Interviewer: How does a nanobody grip a surface that mixes flexible, positively charged side chains with exposed hydrophobic ones? That is the problem posed by this regulatory protein from Gordoniaceae.

The target sequence: MRLKIDTATTRHLVTKEPEPKTNFDTGGAKLDPVTGLAQYGVQLLALDESGGEIITVTVAGDPKLTVTQQVTVTGLVAIPWSQGDRSGVAFRADSIVPADTATAGRQK

The starting nanobody, numbered sequentially: QVQLVETGGGLVQPGGSLRLSCAASGFTGVVLGMGWARQVPGKGLEWVSYIEDDGTTYYQDSVKGRFTISRDNAKSTVYLQMNSLKPEDTAVYYCATDLYDPDRENSFYSWGQGTQVTVSS

In silico complex, binder last:
Amino acid sequence: MRLKIDTATTRHLVTKEPEPKTNFDTGGAKLDPVTGLAQYGVQLLALDESGGEIITVTVAGDPKLTVTQQVTVTGLVAIPWSQGDRSGVAFRADSIVPADTATAGRQK
Amino acid sequence: QVQLVETGGGLVQPGGSLRLSCAASGFTGVVLGMGWARQVPGKGLEWVSYIEDDGTTYYQDSVKGRFTISRDNAKSTVYLQMNSLKPEDTAVYYCATDLYDPDRENSFYSWGQGTQVTVSS
């Protein structure tokens, strides 16, 4: 089950240098099956009216982000998981870009 | 640990069909999706088809309409029905799972050992 997350009222700030994922067995980049691009993990502080939370979001392609950048996250989904008595949420997004480059087209 | 066993490869004439199967066992994590990648001789590994945990499917353009991916959730088995096979489909086909590791808060592919598909007259 995948849950779409509304990001309209949430600010996201990069908290750690994005890290490329690797395939352990092949030693190469972990290539996204839809886009063919290398996957990256991006750690973000998500801030809204109720406070802040650290999430790590998988995105295809090098987002070229640096720590402290405010970003726009598009297509954010939460993937709940459970394993025995443990549970949590994995996150994916279609894109993560610096907020000043993502404002084109939404001002209408 | 997850083990993946591919079956169904072989030699087939152009226009023929094959059905690949991949049985997964030893799940200890969360499987986010399963799929098939292939390695054409002299080229790198490329995704062929993928099915997500919610049933959403993806196909490489060159196989769209000819190949069909499906999954049997009860048996943790993924299938690739390959119809209208062409010589350019000749490759080693690898089954993969995207396994989420909550301890690392990350996911990685677990790969099978591959099965050869050869399409020639």

Designer: Every structure and outcome here is computed, and none comes from an assay. Swaps are always in the binder, and the partners they touch belong to the target.

Interviewer: The first candidate changes leucine 32 to isoleucine in CDR1, with proline 102 to alanine and aspartate 103 to glycine in CDR3. Leu32 grazes the target, Pro102 rests against Trp81, and Asp103 pairs with Arg86. Does predicted complementarity improve?

Designer: No, predicted binding worsens sharply, and no reliable pose emerges. Losing both proline's rigidity and a salt bridge may unsettle CDR3.

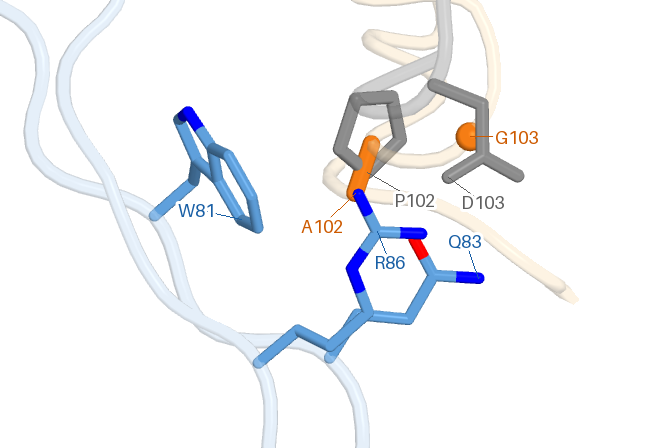
Proline 102 to alanine and aspartate 103 to glycine near Trp81 and Arg86, with old side chains gray, new ones orange and target residues blue. The close-ups each come from a single predicted structure, whose polar contacts are dashed; a bond that most other predictions lack is treated as absent in the text.

Interviewer: Your verdict on valine 30 to isoleucine, asparagine 106 to aspartate and serine 107 to aspartate? Val30 touches Trp81, while the CDR3 pair hydrogen-bond to target Lys21 and Lys30 respectively.

Designer: A predicted help, and this becomes the reference. Ile30 keeps Trp81, Asp106 pairs with Lys21, and Asp107 bridges Lys21, Lys30 and Arg92. Acids probably suit this positive cluster better than neutral groups.

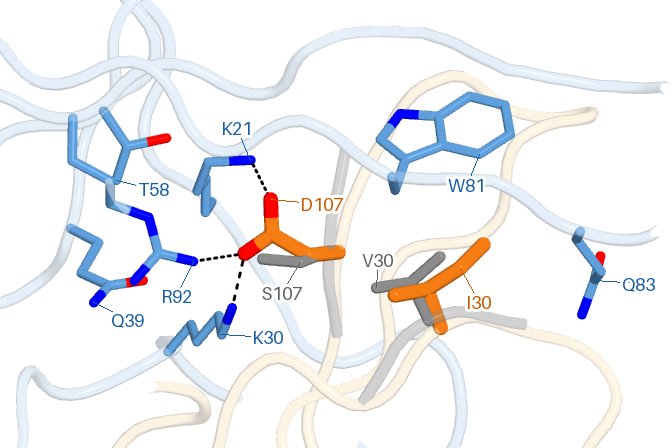
Serine 107 to aspartate and valine 30 to isoleucine, with target Lys21, Lys30, Arg92 and Trp81.

Interviewer: Characterise arginine 104 to phenylalanine with tyrosine 109 to tryptophan. Arg104 leans on Phe24, and Tyr109 on target Asn23, Lys30 and Leu31.

Designer: Unfavourable: predicted binding suffers. Phe104 finds no lasting partner, and Trp109 reaches Pro33 but leaves Asn23. Either lost contact could matter.

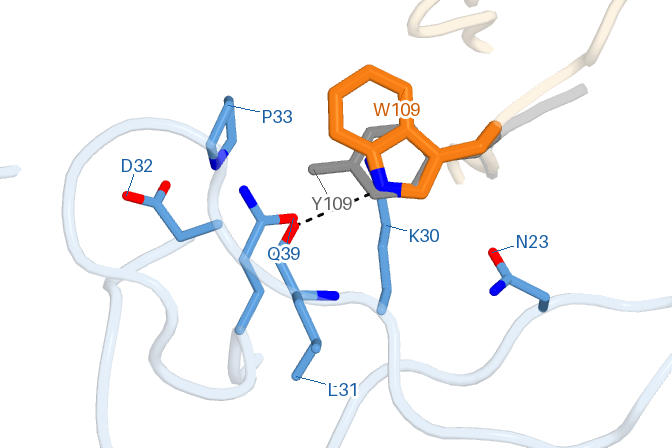
Tyrosine 109 to tryptophan beside target Asn23, Lys30 and Pro33.

Interviewer: Glycine 29 to tyrosine, where the glycine skims Gln83, plus tyrosine 109 to phenylalanine, whose tyrosine hydrogen-bonds to Leu31's backbone: gain, loss or wash?

Designer: A predicted gain, and both swaps join the reference. Tyr29 still only skims Gln83. Phe109 gives up the Leu31 bond, lies against target Lys30 and Pro33, and bonds backbone to backbone with Phe24. Asp107 also nestles against Lys21. CDR3 may sit better, though neither swap is tested alone.

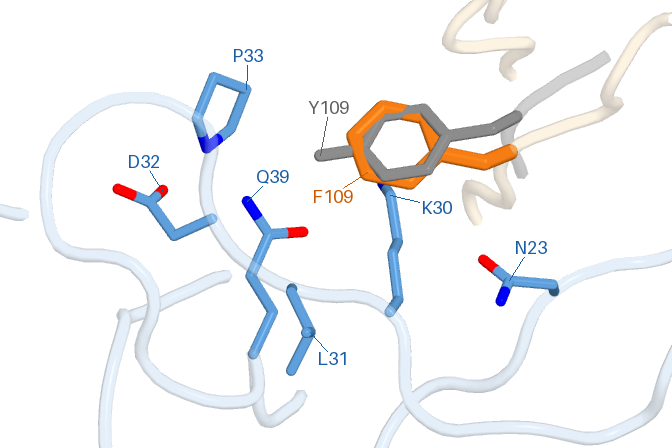
Tyrosine 109 to phenylalanine beside target Lys30, Leu31 and Pro33.

Interviewer: Take tyrosine 50 to phenylalanine and aspartate 54 to asparagine in CDR2, with phenylalanine 109 to histidine. The originals touch Pro33, Arg2, and Lys30 with Pro33, respectively. How does that stack up?

Designer: Behind the reference, as modelled. The CDR2 contacts persist, but His109 loses Pro33 and trades the Phe24 bond for Asn23. A smaller, polar ring may cover that spot less well.

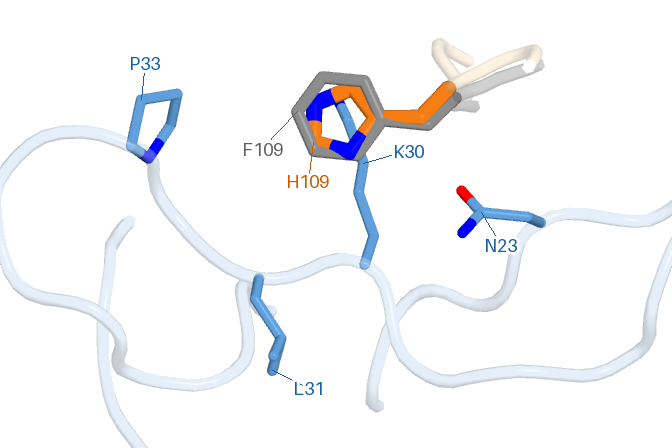
Phenylalanine 109 to histidine near target Asn23, Lys30 and Pro33.

Interviewer: Aspartate 106 to glutamine, aspartate 107 to phenylalanine and phenylalanine 109 to tyrosine alter the residues facing the positive cluster and Pro33. Is binding unchanged?

Designer: No, predicted binding plunges. The pose shifts, Gln106 merely rests against Lys21, and Tyr109 disengages. Phe107 packs around Ile79 and Ala90, which apparently cannot replace the salt bridges.

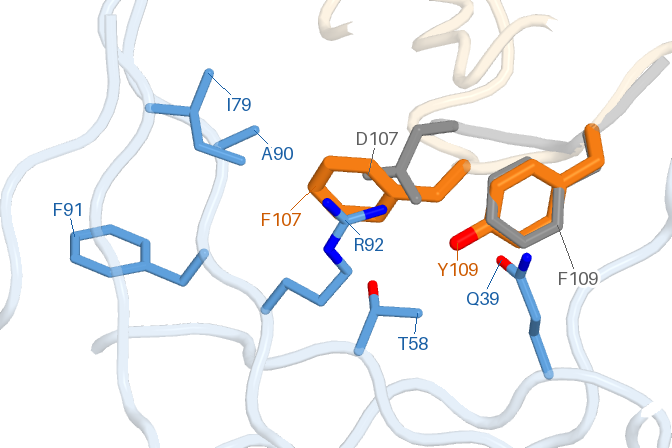
Aspartate 107 to phenylalanine and phenylalanine 109 to tyrosine near target Ile79 and Arg92, with the old binder laid onto the new pose.

Interviewer: Ile30 touches Trp81 and Gln83, and Tyr50 touches Pro33. Do isoleucine 30 to arginine and tyrosine 50 to phenylalanine improve the fit?

Designer: No, computed binding is far worse. Phe50 keeps Pro33 and Arg30 keeps Trp81, but Arg30 loses Gln83, and binder Tyr100 leaves Trp81. A long, charged chain may disturb this hydrophobic patch.

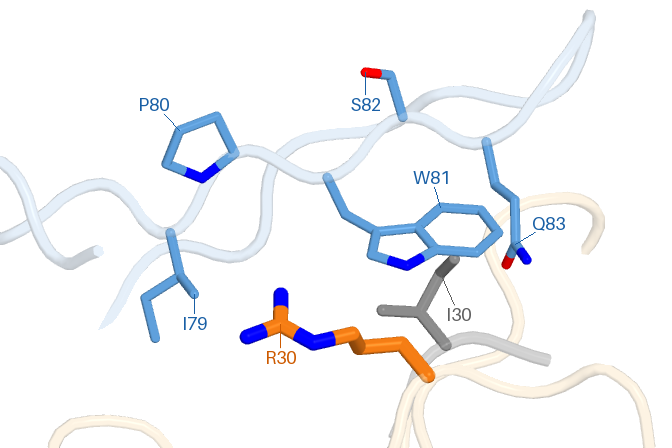
Isoleucine 30 to arginine beside target Trp81 and Gln83.

Interviewer: Help or hindrance: tyrosine 100 to phenylalanine with aspartate 106 to glutamate? Tyr100 covers Trp81 and Ala90, and Asp106 pairs with Lys21.

Designer: A large predicted hindrance. Phe100 loses Ala90, and Glu106 holds no partner despite keeping the charge. Side-chain length may therefore matter too.

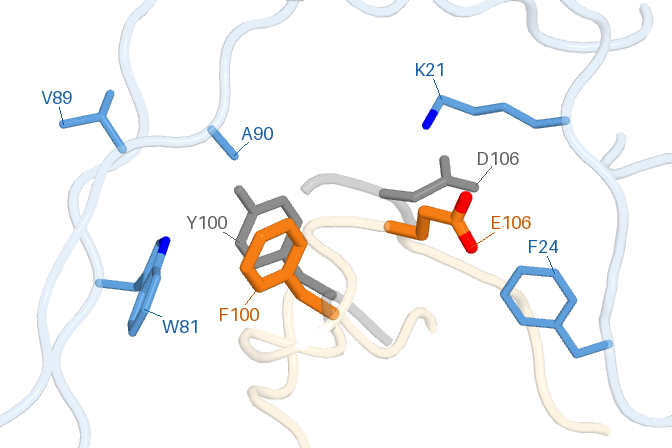
Tyrosine 100 to phenylalanine and aspartate 106 to glutamate, with target Trp81, Ala90 and Lys21.

Interviewer: What is the effect of aspartate 53 to serine with phenylalanine 108 to valine? Asp53 pairs with Arg2, and Phe108 meets Phe24.

Designer: Strongly unfavourable in prediction, with no trustworthy pose. Removing a salt bridge and an aromatic contact together may leave too little anchorage.

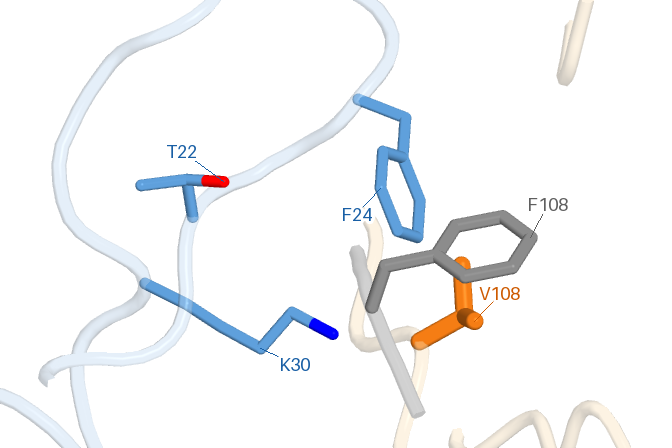
Phenylalanine 108 to valine near target Thr22 and Phe24.

Interviewer: A quick check on leucine 32 to phenylalanine, aspartate 106 to arginine and phenylalanine 109 to tyrosine? Leu32's backbone bonds to Arg2, Asp106 pairs with Lys21, and Phe109 covers Lys30 and Pro33.

Designer: A heavy predicted loss. The complex cannot be placed with confidence, though repulsion between binder Arg106 and target Lys21 is a plausible contributor.

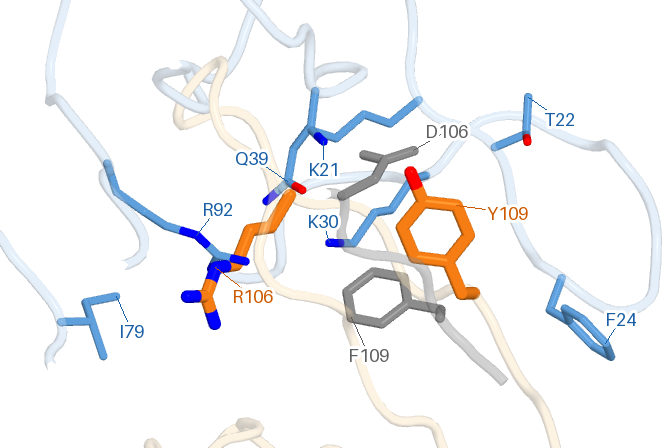
Phenylalanine 109 to tyrosine and aspartate 106 to arginine near target Lys21 and Lys30, with the variant laid onto the earlier pose.

Interviewer: How do tyrosine 58 to phenylalanine, aspartate 106 to glutamine and aspartate 107 to serine compare with the reference? Tyr58 covers Pro33 and Val34, and the acids engage the positive cluster.

Designer: Far behind in predicted binding. Phe58 keeps its contacts, but Gln106 lets go and Ser107 only hydrogen-bonds to Lys30. That points to the missing charges.

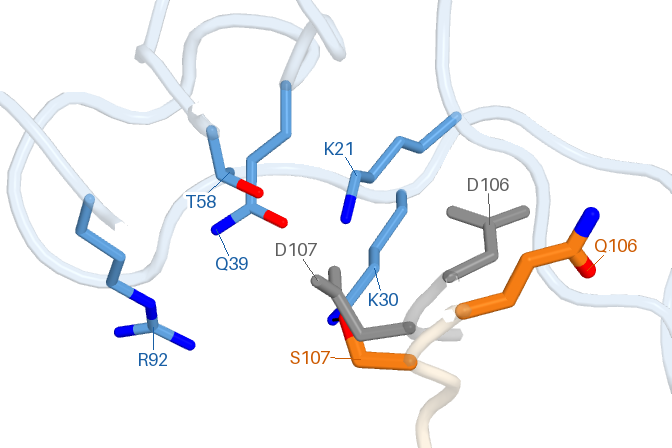
Aspartate 107 to serine and aspartate 106 to glutamine, with target Lys21, Lys30 and Arg92.

Interviewer: Consider isoleucine 30 to alanine, phenylalanine 109 to glutamine and serine 110 to aspartate. Ile30 touches Trp81 and Gln83, Phe109 touches Lys30 and Pro33, and Ser110 bonds to Asp25. Does binding stay put?

Designer: No, predicted binding goes down. Ala30 loses Gln83, and Gln109 adds hydrogen bonds but loses Pro33. Binder Asp110 sits near target Asp25, where like charges probably repel.

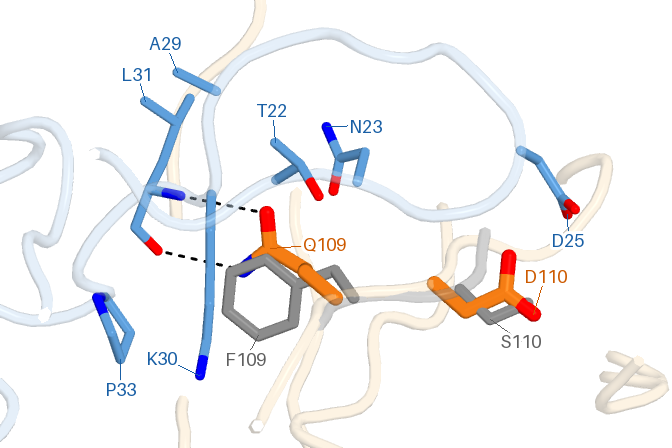
Phenylalanine 109 to glutamine and serine 110 to aspartate near target Asp25 and Pro33.

Interviewer: Is complementarity better with proline 102 to isoleucine and aspartate 107 to serine? Pro102 touches Trp81 and Arg86, and Asp107 bridges the positive cluster.

Designer: No, modelled binding worsens. Ile102 adds Gln83, but Ser107 retains only a hydrogen bond to Lys30. The extra packing seems not to repay the lost salt bridges.

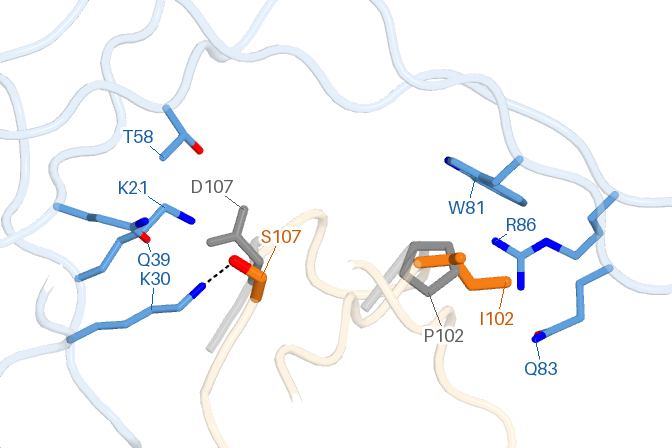
Aspartate 107 to serine and proline 102 to isoleucine, with target Lys30, Trp81 and Gln83.

Interviewer: Your verdict on tyrosine 58 to phenylalanine, aspartate 106 to serine and phenylalanine 108 to glutamate? Their current partners are Pro33 with Val34, Lys21, and Phe24.

Designer: A major hindrance, as computed. Phe58 holds its place, Ser106 loses Lys21, and Glu108 lies against Thr22 and Phe24. An acid is probably a poor neighbour for that ring.

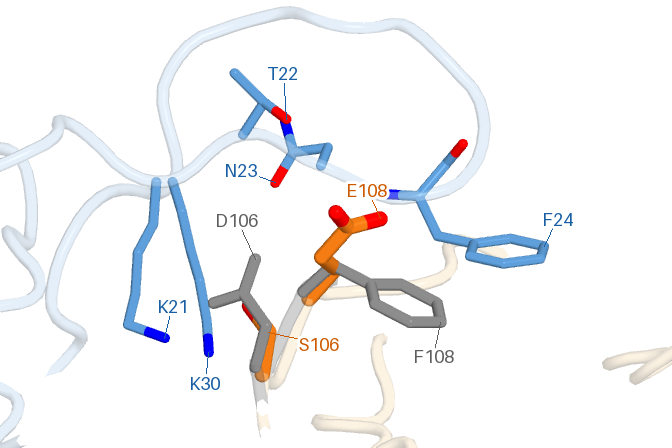
Phenylalanine 108 to glutamate and aspartate 106 to serine near target Phe24 and Lys21.

Interviewer: Characterise tyrosine 50 to phenylalanine, over Pro33, with aspartate 107 to glycine, amid the positive cluster.

Designer: Very unfavourable for predicted binding. Phe50 keeps Pro33, while Gly107 hardly reaches the lysines. Glycine removes the charge and may also loosen the loop.

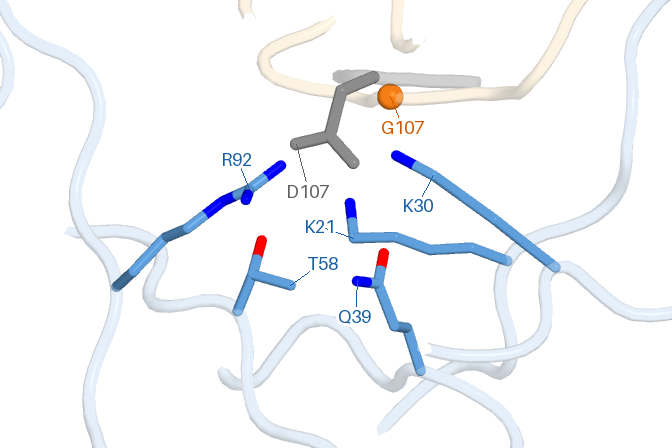
Aspartate 107 to glycine near target Lys21, Lys30 and Arg92.

Interviewer: Isoleucine 30 to proline, where Ile30 meets Trp81 and Gln83, with aspartate 106 to methionine, where Asp106 meets Lys21: gain, loss or wash?

Designer: A large predicted loss. Pro30 keeps only Trp81, and Met106 has no stable partner. Giving up the Lys21 salt bridge again looks costly.

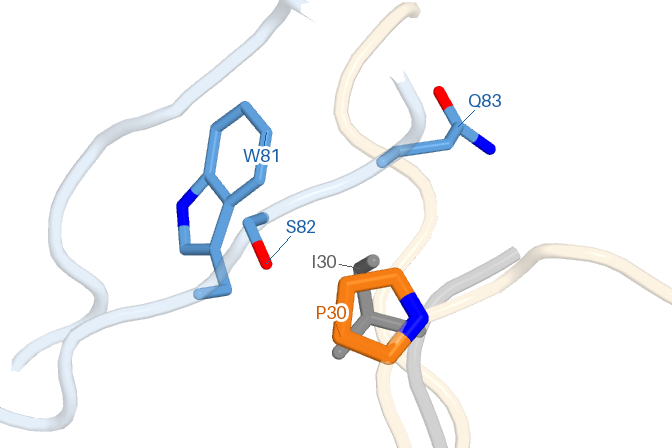
Isoleucine 30 to proline beside target Trp81 and Gln83.

Interviewer: Asp53 pairs with Arg2, and Pro102 touches Trp81 and Arg86. Where do aspartate 53 to tryptophan and proline 102 to aspartate stand?

Designer: Far behind the reference, by prediction. Trp53 moves to Ile79, Asp102 pairs with Arg86, and binder Asp54 picks up Arg2. However, Asp107 loses Arg92 and binder Leu32 loses its Arg2 bond, so the new pairs may come at the expense of the overall fit.

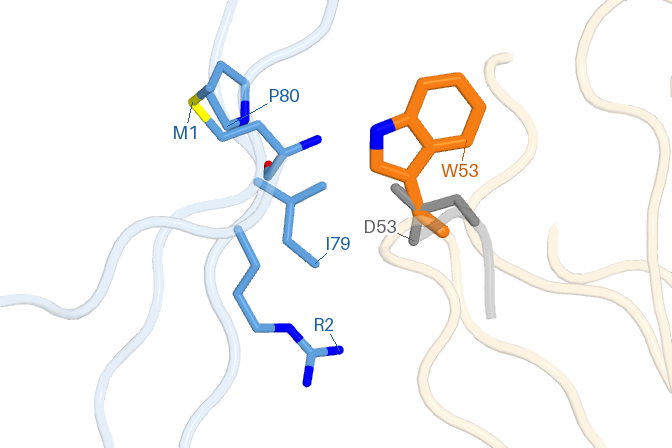
Aspartate 53 to tryptophan near target Arg2 and Ile79.

Interviewer: Do aspartate 107 to threonine and phenylalanine 108 to methionine, facing the positive cluster and Phe24, leave binding unchanged?

Designer: No, predicted binding falls steeply. Met108 still touches Phe24, but Thr107 only hydrogen-bonds to Lys30. The missing charge is again the likeliest cause.

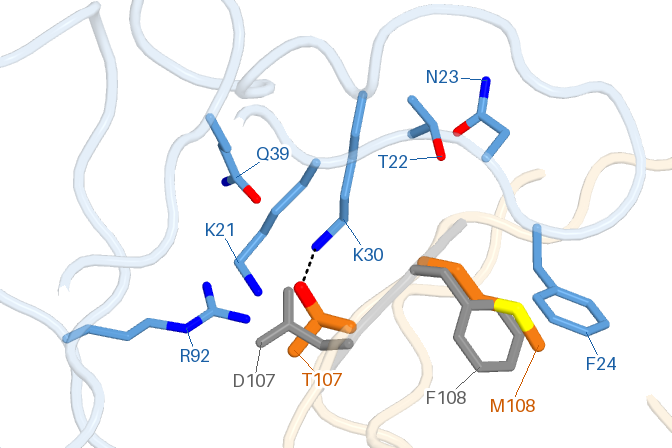
Aspartate 107 to threonine and phenylalanine 108 to methionine, with target Lys30, Arg92 and Phe24.

Interviewer: Which design comes out best overall?

Designer: The fourth candidate, carrying Tyr29, Ile30, Asp106, Asp107 and Phe109. Its predicted binding is far better than the start's, and its modelled interface is moderately confident.

Its sequence: QVQLVETGGGLVQPGGSLRLSCAASGFTYIVLGMGWARQVPGKGLEWVSYIEDDGTTYYQDSVKGRFTISRDNAKSTVYLQMNSLKPEDTAVYYCATDLYDPDREDDFFSWGQGTQVTVSS

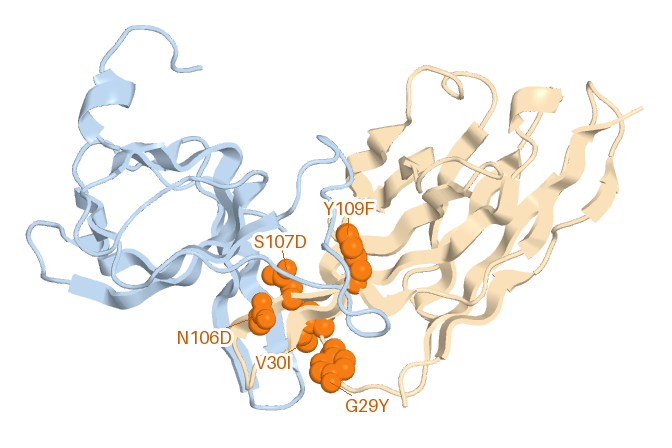
The final complex, with the target pale blue, the binder pale orange and side chains that differ from the start as orange spheres.

Interviewer: So what does this target want?

Designer: The predictions favour short acids against its positive residues. Binder Asp106 and Asp107, alongside Asp98, serve the cluster of target Lys21, Lys30 and Arg92. Binder Glu52 and Asp53 meet Arg2, and Asp103 meets Arg86.

They also favour hydrophobic cover: binder Ile30, Tyr100 and Pro102 on Trp81, Phe108 on Phe24, and Trp47, Tyr50, Tyr58 and Phe109 around Pro33.

They disfavour neutralising, lengthening or reversing the acid at 106, neutralising the one at 107, and placing an acid beside target Asp25. Because swaps always come in groups, each of these preferences remains an inference.